# Antibody loops against a plasmid stabilization system protein

The target is a plasmid stabilization system protein, or possibly one domain of it: MSRTILLEKHALKFLEKLDKDTACRIVEKLERLENDSIPPDARKLISLKQSSYRIRVGDYRILYRIEKDSIVVFSINKRSVVYKR

The starting binder is an antibody Fv: VH: QVQLKESGPGLVAPSQSLSITCTVSGLLSRLHLINWVRQPPGKGLEWLGMILGKVIQLYNSTLKSRLSISKDNSKSQIFLKMNSLQTIDDARYYCVRSDLSKTYLEYWGQGTLVTVSA VL: QAVVTQESALTTSPGETVTLTCRSSTGAVDDDDDANWVQEKPDHLFTGLIGATSNRIPGVPARFSGSLIGDKAALTITGAQTEDEAIYFCALNLFSDQVFGGGTKLTVL

Here is the predicted structure of the unmutated complex.
Amino acid sequence: MSRTILLEKHALKFLEKLDKDTACRIVEKLERLENDSIPPDARKLISLKQSSYRIRVGDYRILYRIEKDSIVVFSINKRSVVYKR
Amino acid sequence: QVQLKESGPGLVAPSQSLSITCTVSGLLSRLHLINWVRQPPGKGLEWLGMILGKVIQLYNSTLKSRLSISKDNSKSQIFLKMNSLQTIDDARYYCVRSDLSKTYLEYWGQGTLVTVSA
Amino acid sequence: QAVVTQESALTTSPGETVTLTCRSSTGAVDDDDDANWVQEKPDHLFTGLIGATSNRIPGVPARFSGSLIGDKAALTITGAQTEDEAIYFCALNLFSDQVFGGGTKLTVL
Repeated sequence: MSRTILLEKHALKFLEKLDKDTACRIVEKLERLENDSIPPDARKLISLKQSSYRIRVGDYRILYRIEKDSIVVFSINKRSVVYKR
Repeated sequence: QVQLKESGPGLVAPSQSLSITCTVSGLLSRLHLINWVRQPPGKGLEWLGMILGKVIQLYNSTLKSRLSISKDNSKSQIFLKMNSLQTIDDARYYCVRSDLSKTYLEYWGQGTLVTVSA
Repeated sequence: QAVVTQESALTTSPGETVTLTCRSSTGAVDDDDDANWVQEKPDHLFTGLIGATSNRIPGVPARFSGSLIGDKAALTITGAQTEDEAIYFCALNLFSDQVFGGGTKLTVL
């Protein structure tokens, strides 16, 4: 049930560039995945082969996949959908 | 103010596992990382991995199959486990606090020497 | 597989400015490589100096500065002091790893 949370380097690099309050909120959200790997706000990413999900913190999207012994966070980025130009 | 102290076995037989404890005094925030770094005798430094907050981890890609980092929040302790030791793993092992927002290797423990007997 | 290269040794004198460099085998060093500089004194006393290329860690003397010079990260000591005699390591974030250089032994005479 409990899984290790692994953070891929690109996701770590993105976190390092955020202001402290935003980074803290994202880390808190990630830590909750240890006990609840598919929280109510998670959306399944159907186009990906592995059990992959998206969660959000404010304007940021967090993409992760669930493996046997781990949750792998492979992307953190800012939602860009507002730019329809 | 922040102090880190490593405690390990000193001598380990070949093919056995290593377990080192990092005890941290002082305040740790959710944005602090505890890194593990080693220095083989007469050589430079090698980063092994880190833990961010409670459970978020990243490992040296060449060593990750042999490494495990964990944390006991109730005792302010971080653990390094390494399997299948050989003499190439002789080193002084350090825990190092860094800050996610600045990526500093700011506070170093004194290190603990591990020798794989042969 | 990536290699970080530093001068093996440099000699300076009190009051002089000395620059240590840090080069990557993967290409030019830039801000995304997050260069870190660490000082080692006897016996195994490690102290962080610089993170994120140029951010001086609080409490580190102002004579220490970090920058990018050409294709390399650099640590500059402006007005070296005798207590600056030490070994200096740089580390770069390359690919998914943090990679240390071999260290520069600085002698202050």

The site spans a target strand, Thr4 to Leu7, and two helices between Lys9 and Glu34, where hydrophobic side chains sit among lysines and glutamates. Binder residues are marked HC (heavy chain) or LC (light chain) and numbered sequentially along each chain; unmarked residues are the target's.

Every structure and binding effect here comes from computation, not experiment. Each variant is built on and compared with the parent, the best design so far.

## Loops around the helices

The first variant combines HC Y59F, HC S101T and LC D34G, and its predicted affinity is about that of the parent. HC Phe59 still lies against Leu6, and HC Thr101 against Lys20. LC Gly34 gives up a salt bridge to Lys13 but also removes a negative charge near Glu16, effects that may cancel.

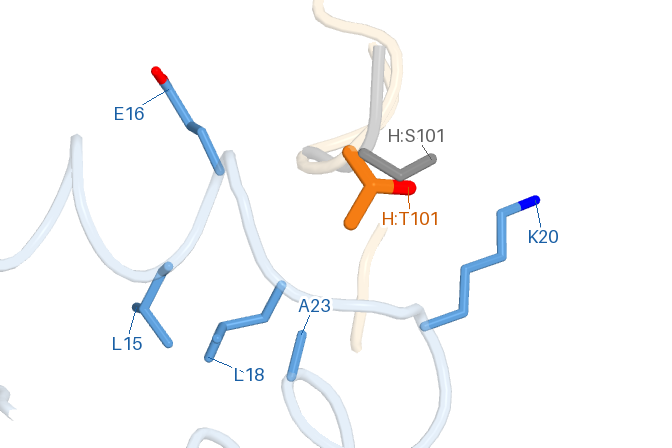
HC S101T near Glu16 and Lys20, with the old side chain in gray, the new one in orange and target residues in blue. The close-ups each come from a single predicted structure, whose polar contacts are dashed; the text goes by what most predictions agree on, which may be fewer bonds.

Following HC R30H, HC I56Y and LC D32E, the Fv is predicted to bind far more weakly, and no reliable docked arrangement emerges. In the parent, HC Arg30 pairs with Glu28 and Glu31, HC Ile56 nestles among Ile5, Leu7, Val27 and Leu30, and the LC Asp32 backbone hydrogen-bonds to Lys13. Lost charge pairing or a crowding tyrosine could be responsible.

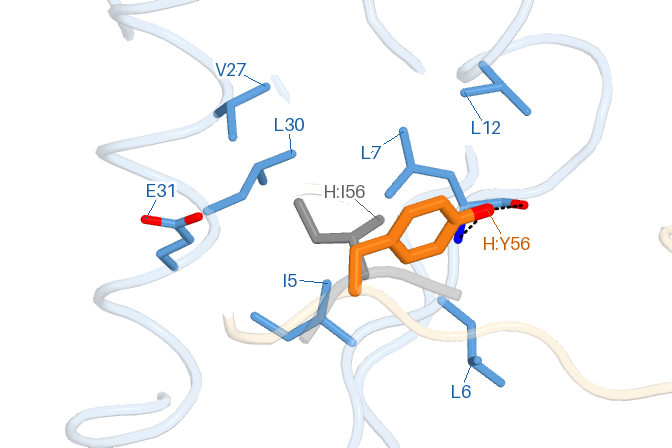
HC I56Y with Ile5, Leu7, Val27 and Leu30.

For HC L31N, HC D99G and LC D34L, the modelled binding outlook is negative. Polar HC Asn31 keeps the leucine's contacts with Lys20 and Cys24 but loses Ala23. HC Gly99 drops a marginal contact with Lys20, and LC Leu34 cannot form the Lys13 salt bridge. The cost may be shared.

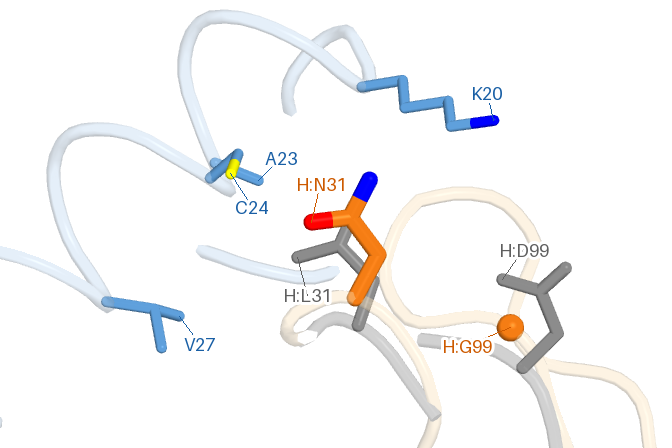
HC L31N and HC D99G near Lys20, Ala23 and Cys24.

## The tip of CDR-H3

The prediction for HC L100R places it far below the parent, with no dependable pose. HC Leu100 rests against Leu15 and Glu16. Despite the nearby glutamate, this spot probably suits a compact hydrophobic group better than a long, charged one.

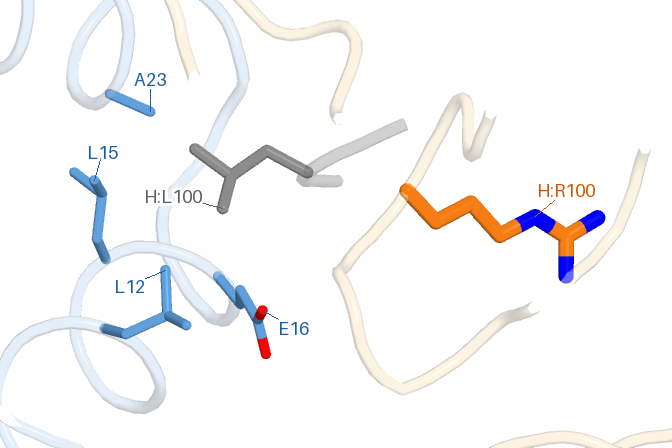
HC L100R with Leu12, Leu15, Glu16 and Ala23.

Here's what HC S101Q does in the model: it leaves affinity roughly unchanged. Glutamine keeps the Lys20 contact and adds a hydrogen bond to the Leu18 backbone, which may merely replace one with water.

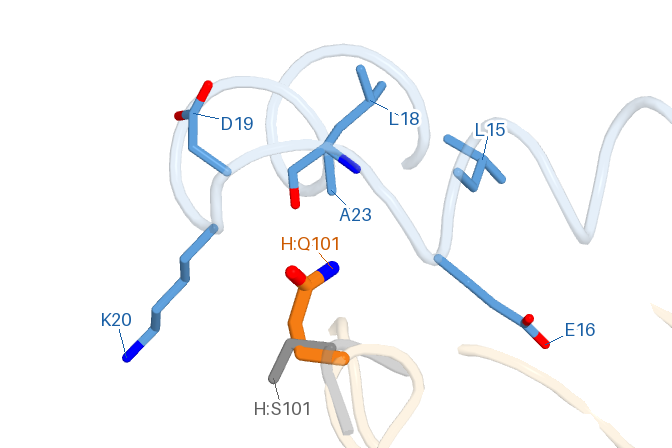
HC S101Q near Leu18 and Lys20.

## CDR-H2 and the charged rim

For HC L58M, the computed result is tighter binding. The leucine only grazes Leu7, Lys9 and Leu12, whereas methionine settles onto Leu7 and Leu12, although HC Met50 loses its own Leu12 contact. A flexible, unbranched side chain seems to fit this hydrophobic patch better. This variant becomes the parent.

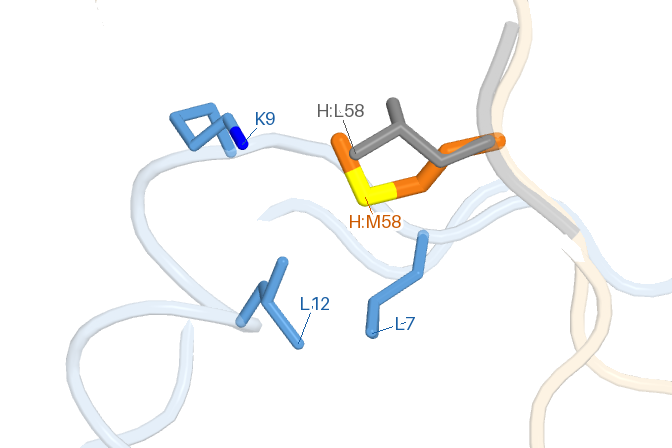
HC L58M with Leu7, Lys9 and Leu12.

Compared with that parent, the variant carrying HC S101L, LC N93D and LC L94I shows a predicted gain in affinity. HC Ser101 has no steady contact in this parent, while leucine lies against Glu16 and Lys20. LC Asp93 trades a faint Lys9 contact for a salt bridge to Lys13, despite sitting near Glu16. LC Ile94 stays clear of the target, and HC Arg30 loses its Glu28 salt bridge. The added packing and charge pairing could both help, and all three replacements carry forward.

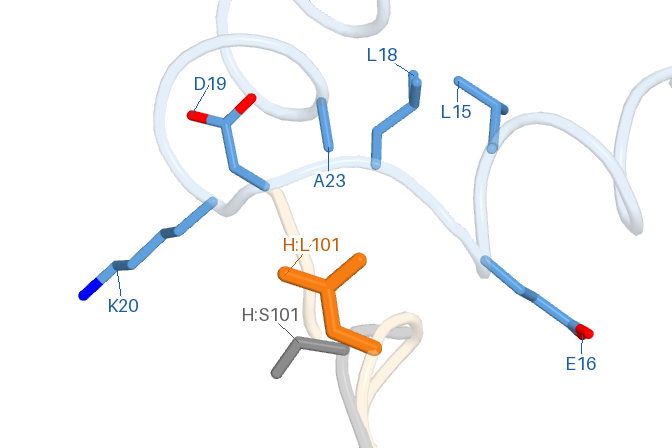
HC S101L near Glu16 and Lys20.

Following HC K54R, HC Q57K and HC T103R, the Fv is expected to bind more strongly. HC Arg54 keeps the Glu34 salt bridge and adds a hydrogen bond to the Glu31 backbone. HC Lys57 preserves the backbone pairing with Ile5 and Leu7 and touches Thr4. HC Arg103 turns a simple contact with Glu16 into a salt bridge. Positive charge plausibly suits these acidic spots, though no single replacement can take the credit. All three join the parent.

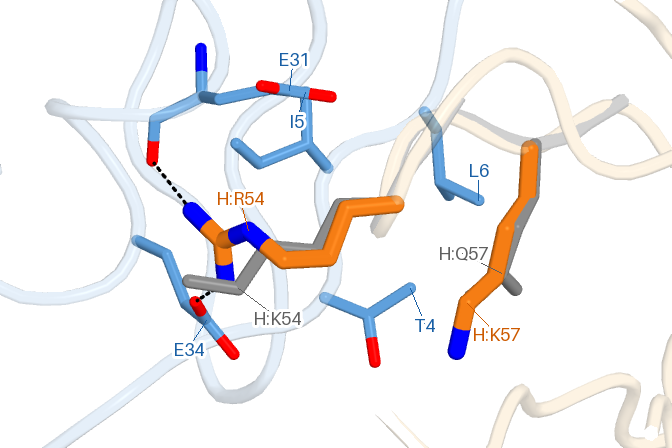
HC Q57K and HC K54R with Thr4, Ile5, Glu31 and Glu34.

## The hydrophobic face and its neighbors

With HC K57W, HC L100Y and HC L101Y, the computed outlook is strongly negative. HC Trp57 adds a Leu6 contact, and HC Tyr100 reaches Ala23 and hydrogen-bonds to the Leu18 and Lys20 backbones. However, HC Tyr101 loses Lys20, HC Arg54 loosens its hold on Glu31, and LC Asp32 loses a salt bridge to Lys17. The larger rings may shift how the Fv sits.

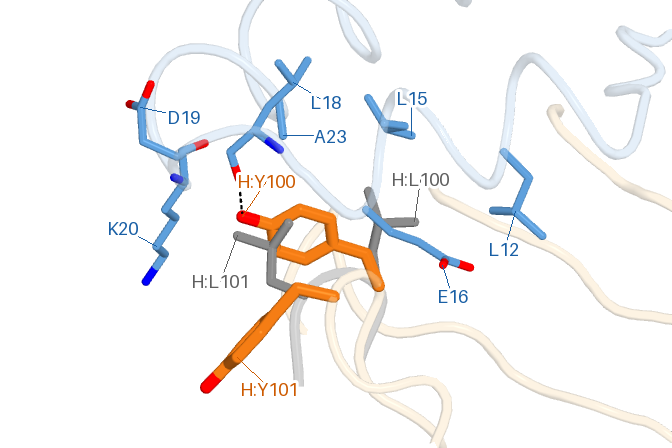
HC L100Y and HC L101Y with Leu15, Glu16, Leu18, Lys20 and Ala23.

Modelling puts HC L52W far below the parent. The leucine just brushes Leu7, Val27 and Glu31, while tryptophan presses against Leu7, Leu15 and Val27. Again HC Arg54 loses contacts with Glu31, suggesting that the ring gains its packing by displacing the loop.

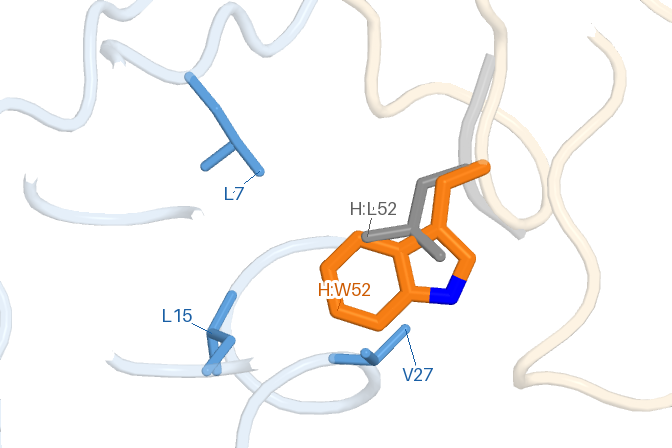
HC L52W with Leu7, Leu15 and Val27.

Together, HC M58I, HC L100Y and LC D93Y sharply lower predicted affinity. HC Ile58 still touches Leu7 and Leu12, but HC Tyr100 leaves Leu15 and Glu16 for Lys20. LC Tyr93 lies against Lys9 and Leu12, giving up the Lys13 salt bridge. This is another setback involving HC Tyr100, though it is never tested alone.

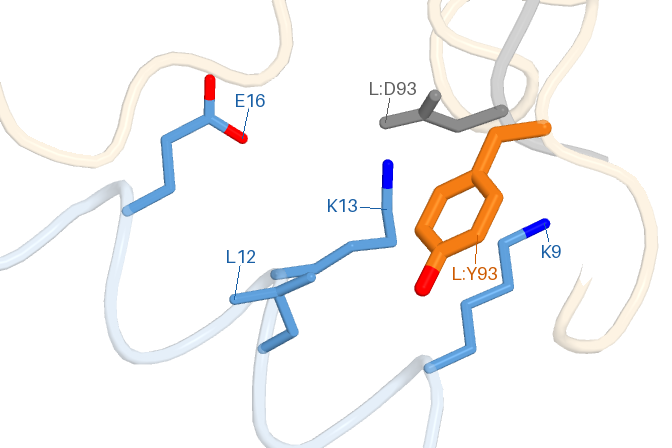
LC D93Y with Lys9, Leu12, Lys13 and Glu16.

## The strand edge and CDR-L3

For HC I56V, HC K57I and LC F95L, computed binding is essentially unaltered. The shorter HC Val56 keeps Ile5 and Leu7 but loses Val27, Leu30 and Glu31. HC Ile57 retains the backbone pairing and adds Leu6, while the LC Leu95 backbone hydrogen-bonds to Lys9. Gains may offset losses.

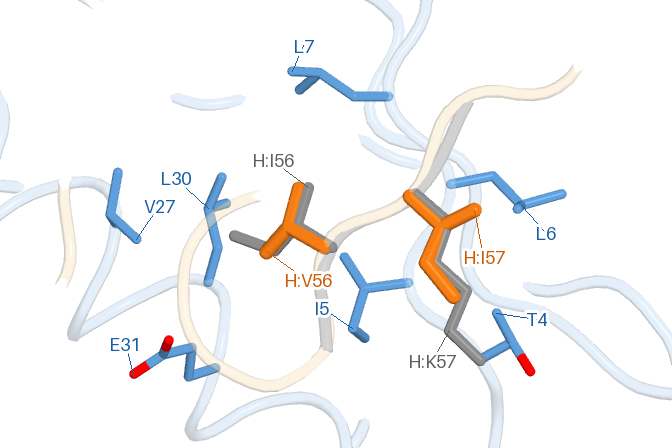
HC I56V and HC K57I with Ile5, Leu6, Leu7, Val27 and Leu30.

Relative to the parent, the variant carrying only LC F95I shows little change in predicted affinity. A glancing contact with Lys9 becomes a hydrogen bond from the binder's backbone, so the aromatic ring appears dispensable.

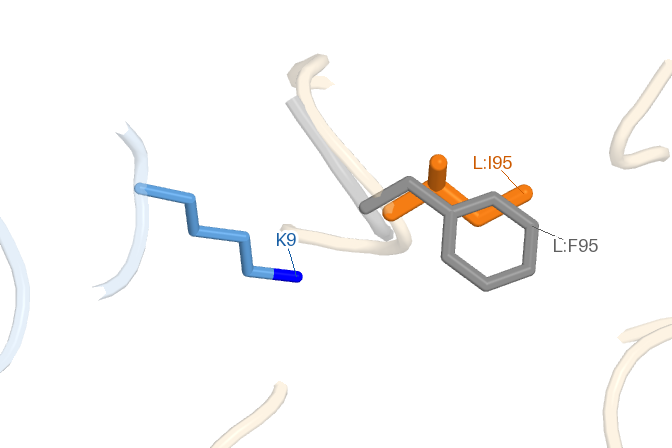
LC F95I beside Lys9.

Following HC L52K, LC D93E and LC S96N, modelled binding is much weaker. HC Lys52 touches Val27 and forms a salt bridge with Glu31, LC Glu93 keeps the Lys13 salt bridge, and LC Asn96 gains contacts with Glu8 and the Lys9 backbone. Meanwhile, HC Arg54 loses contacts with Glu31. As with tryptophan, a longer side chain at HC 52 may disturb the loop, though the LC replacements could contribute.

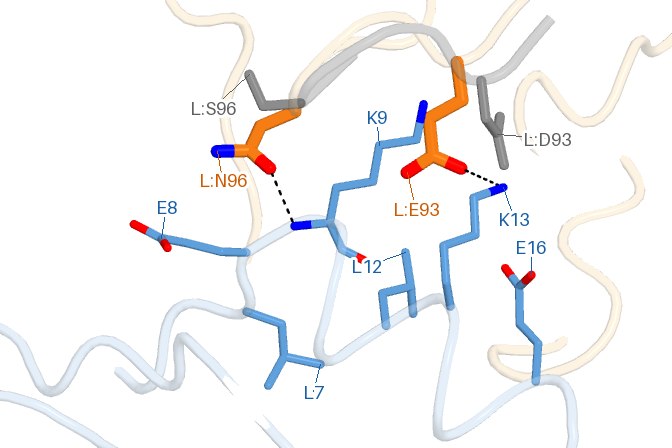
LC D93E and LC S96N with Glu8, Lys9 and Lys13.

## Around Glu16 and Glu34

The predicted outlook for HC V55S, HC R103Q and LC D34N is about neutral. HC Ser55 exchanges packing on Ile5, Glu31 and Glu34 for a hydrogen bond to Glu34, and the HC Arg54 salt bridge moves to Glu31. HC Gln103 and LC Asn34 lose their salt bridges to Glu16 and Lys13. Relief of the repulsion between LC Asp34 and Glu16 may compensate.

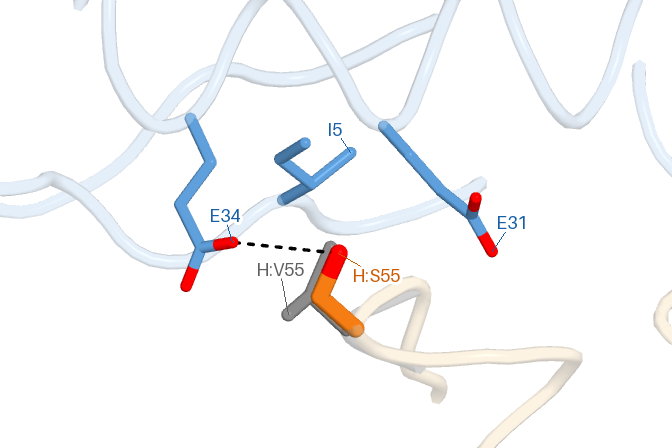
HC V55S with Ile5, Glu31 and Glu34.

The calculation places HC R103K, LC I94Q and LC F95Q roughly level with the parent. HC Lys103 touches Glu16 without a salt bridge, and both glutamines make little or no target contact. Once more, the HC 103 salt bridge looks optional.

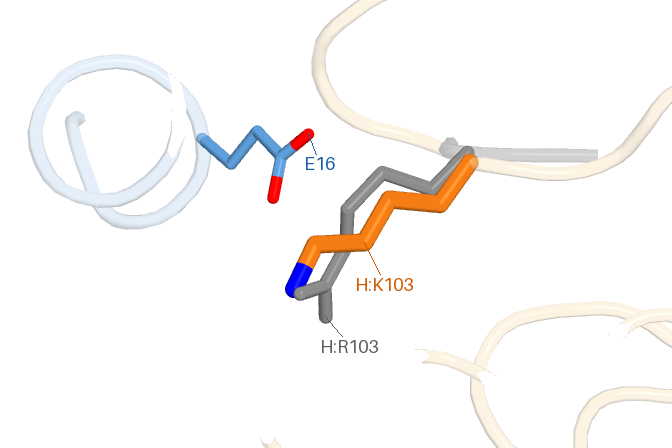
HC R103K beside Glu16.

## The whole interface

The best design carries HC K54R, Q57K, L58M, S101L and T103R, plus LC N93D and L94I. It is predicted to bind far better than the starting Fv, with a confidently modelled interface.

Its sequence is: VH: QVQLKESGPGLVAPSQSLSITCTVSGLLSRLHLINWVRQPPGKGLEWLGMILGRVIKMYNSTLKSRLSISKDNSKSQIFLKMNSLQTIDDARYYCVRSDLLKRYLEYWGQGTLVTVSA VL: QAVVTQESALTTSPGETVTLTCRSSTGAVDDDDDANWVQEKPDHLFTGLIGATSNRIPGVPARFSGSLIGDKAALTITGAQTEDEAIYFCALDIFSDQVFGGGTKLTVL

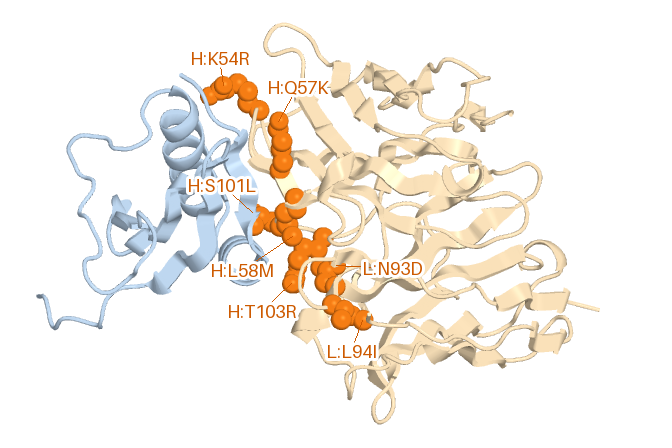
The final complex, with the target in pale blue, the binder in pale orange and side chains that differ from the start as orange spheres.

The predictions favor a CDR-H2 that pairs with the target's strand through the HC 57 backbone, where several side chains fit. Beside it, they favor modest hydrophobic residues: isoleucine or possibly valine at HC 56, methionine at HC 58 against Leu7 and Leu12, and leucine at HC 52. Leucines at HC 31, 100 and 101 cover the helices, with the clearest evidence at HC 100.

Around that core, the favored design matches charges, with HC Arg30 and HC Arg54 facing Glu31 and Glu34, and acidic LC 32 and 93 facing Lys17 and Lys13. LC 34, 94 and 95 and HC 103 appear more forgiving.

The predictions argue most clearly against tryptophan at HC 52 and arginine at HC 100. Lysine at HC 52 and tyrosine at HC 56 or 100 are also suspect, though tested only in combination. On this surface, extra contacts seem to help only when the surrounding loops can stay in place.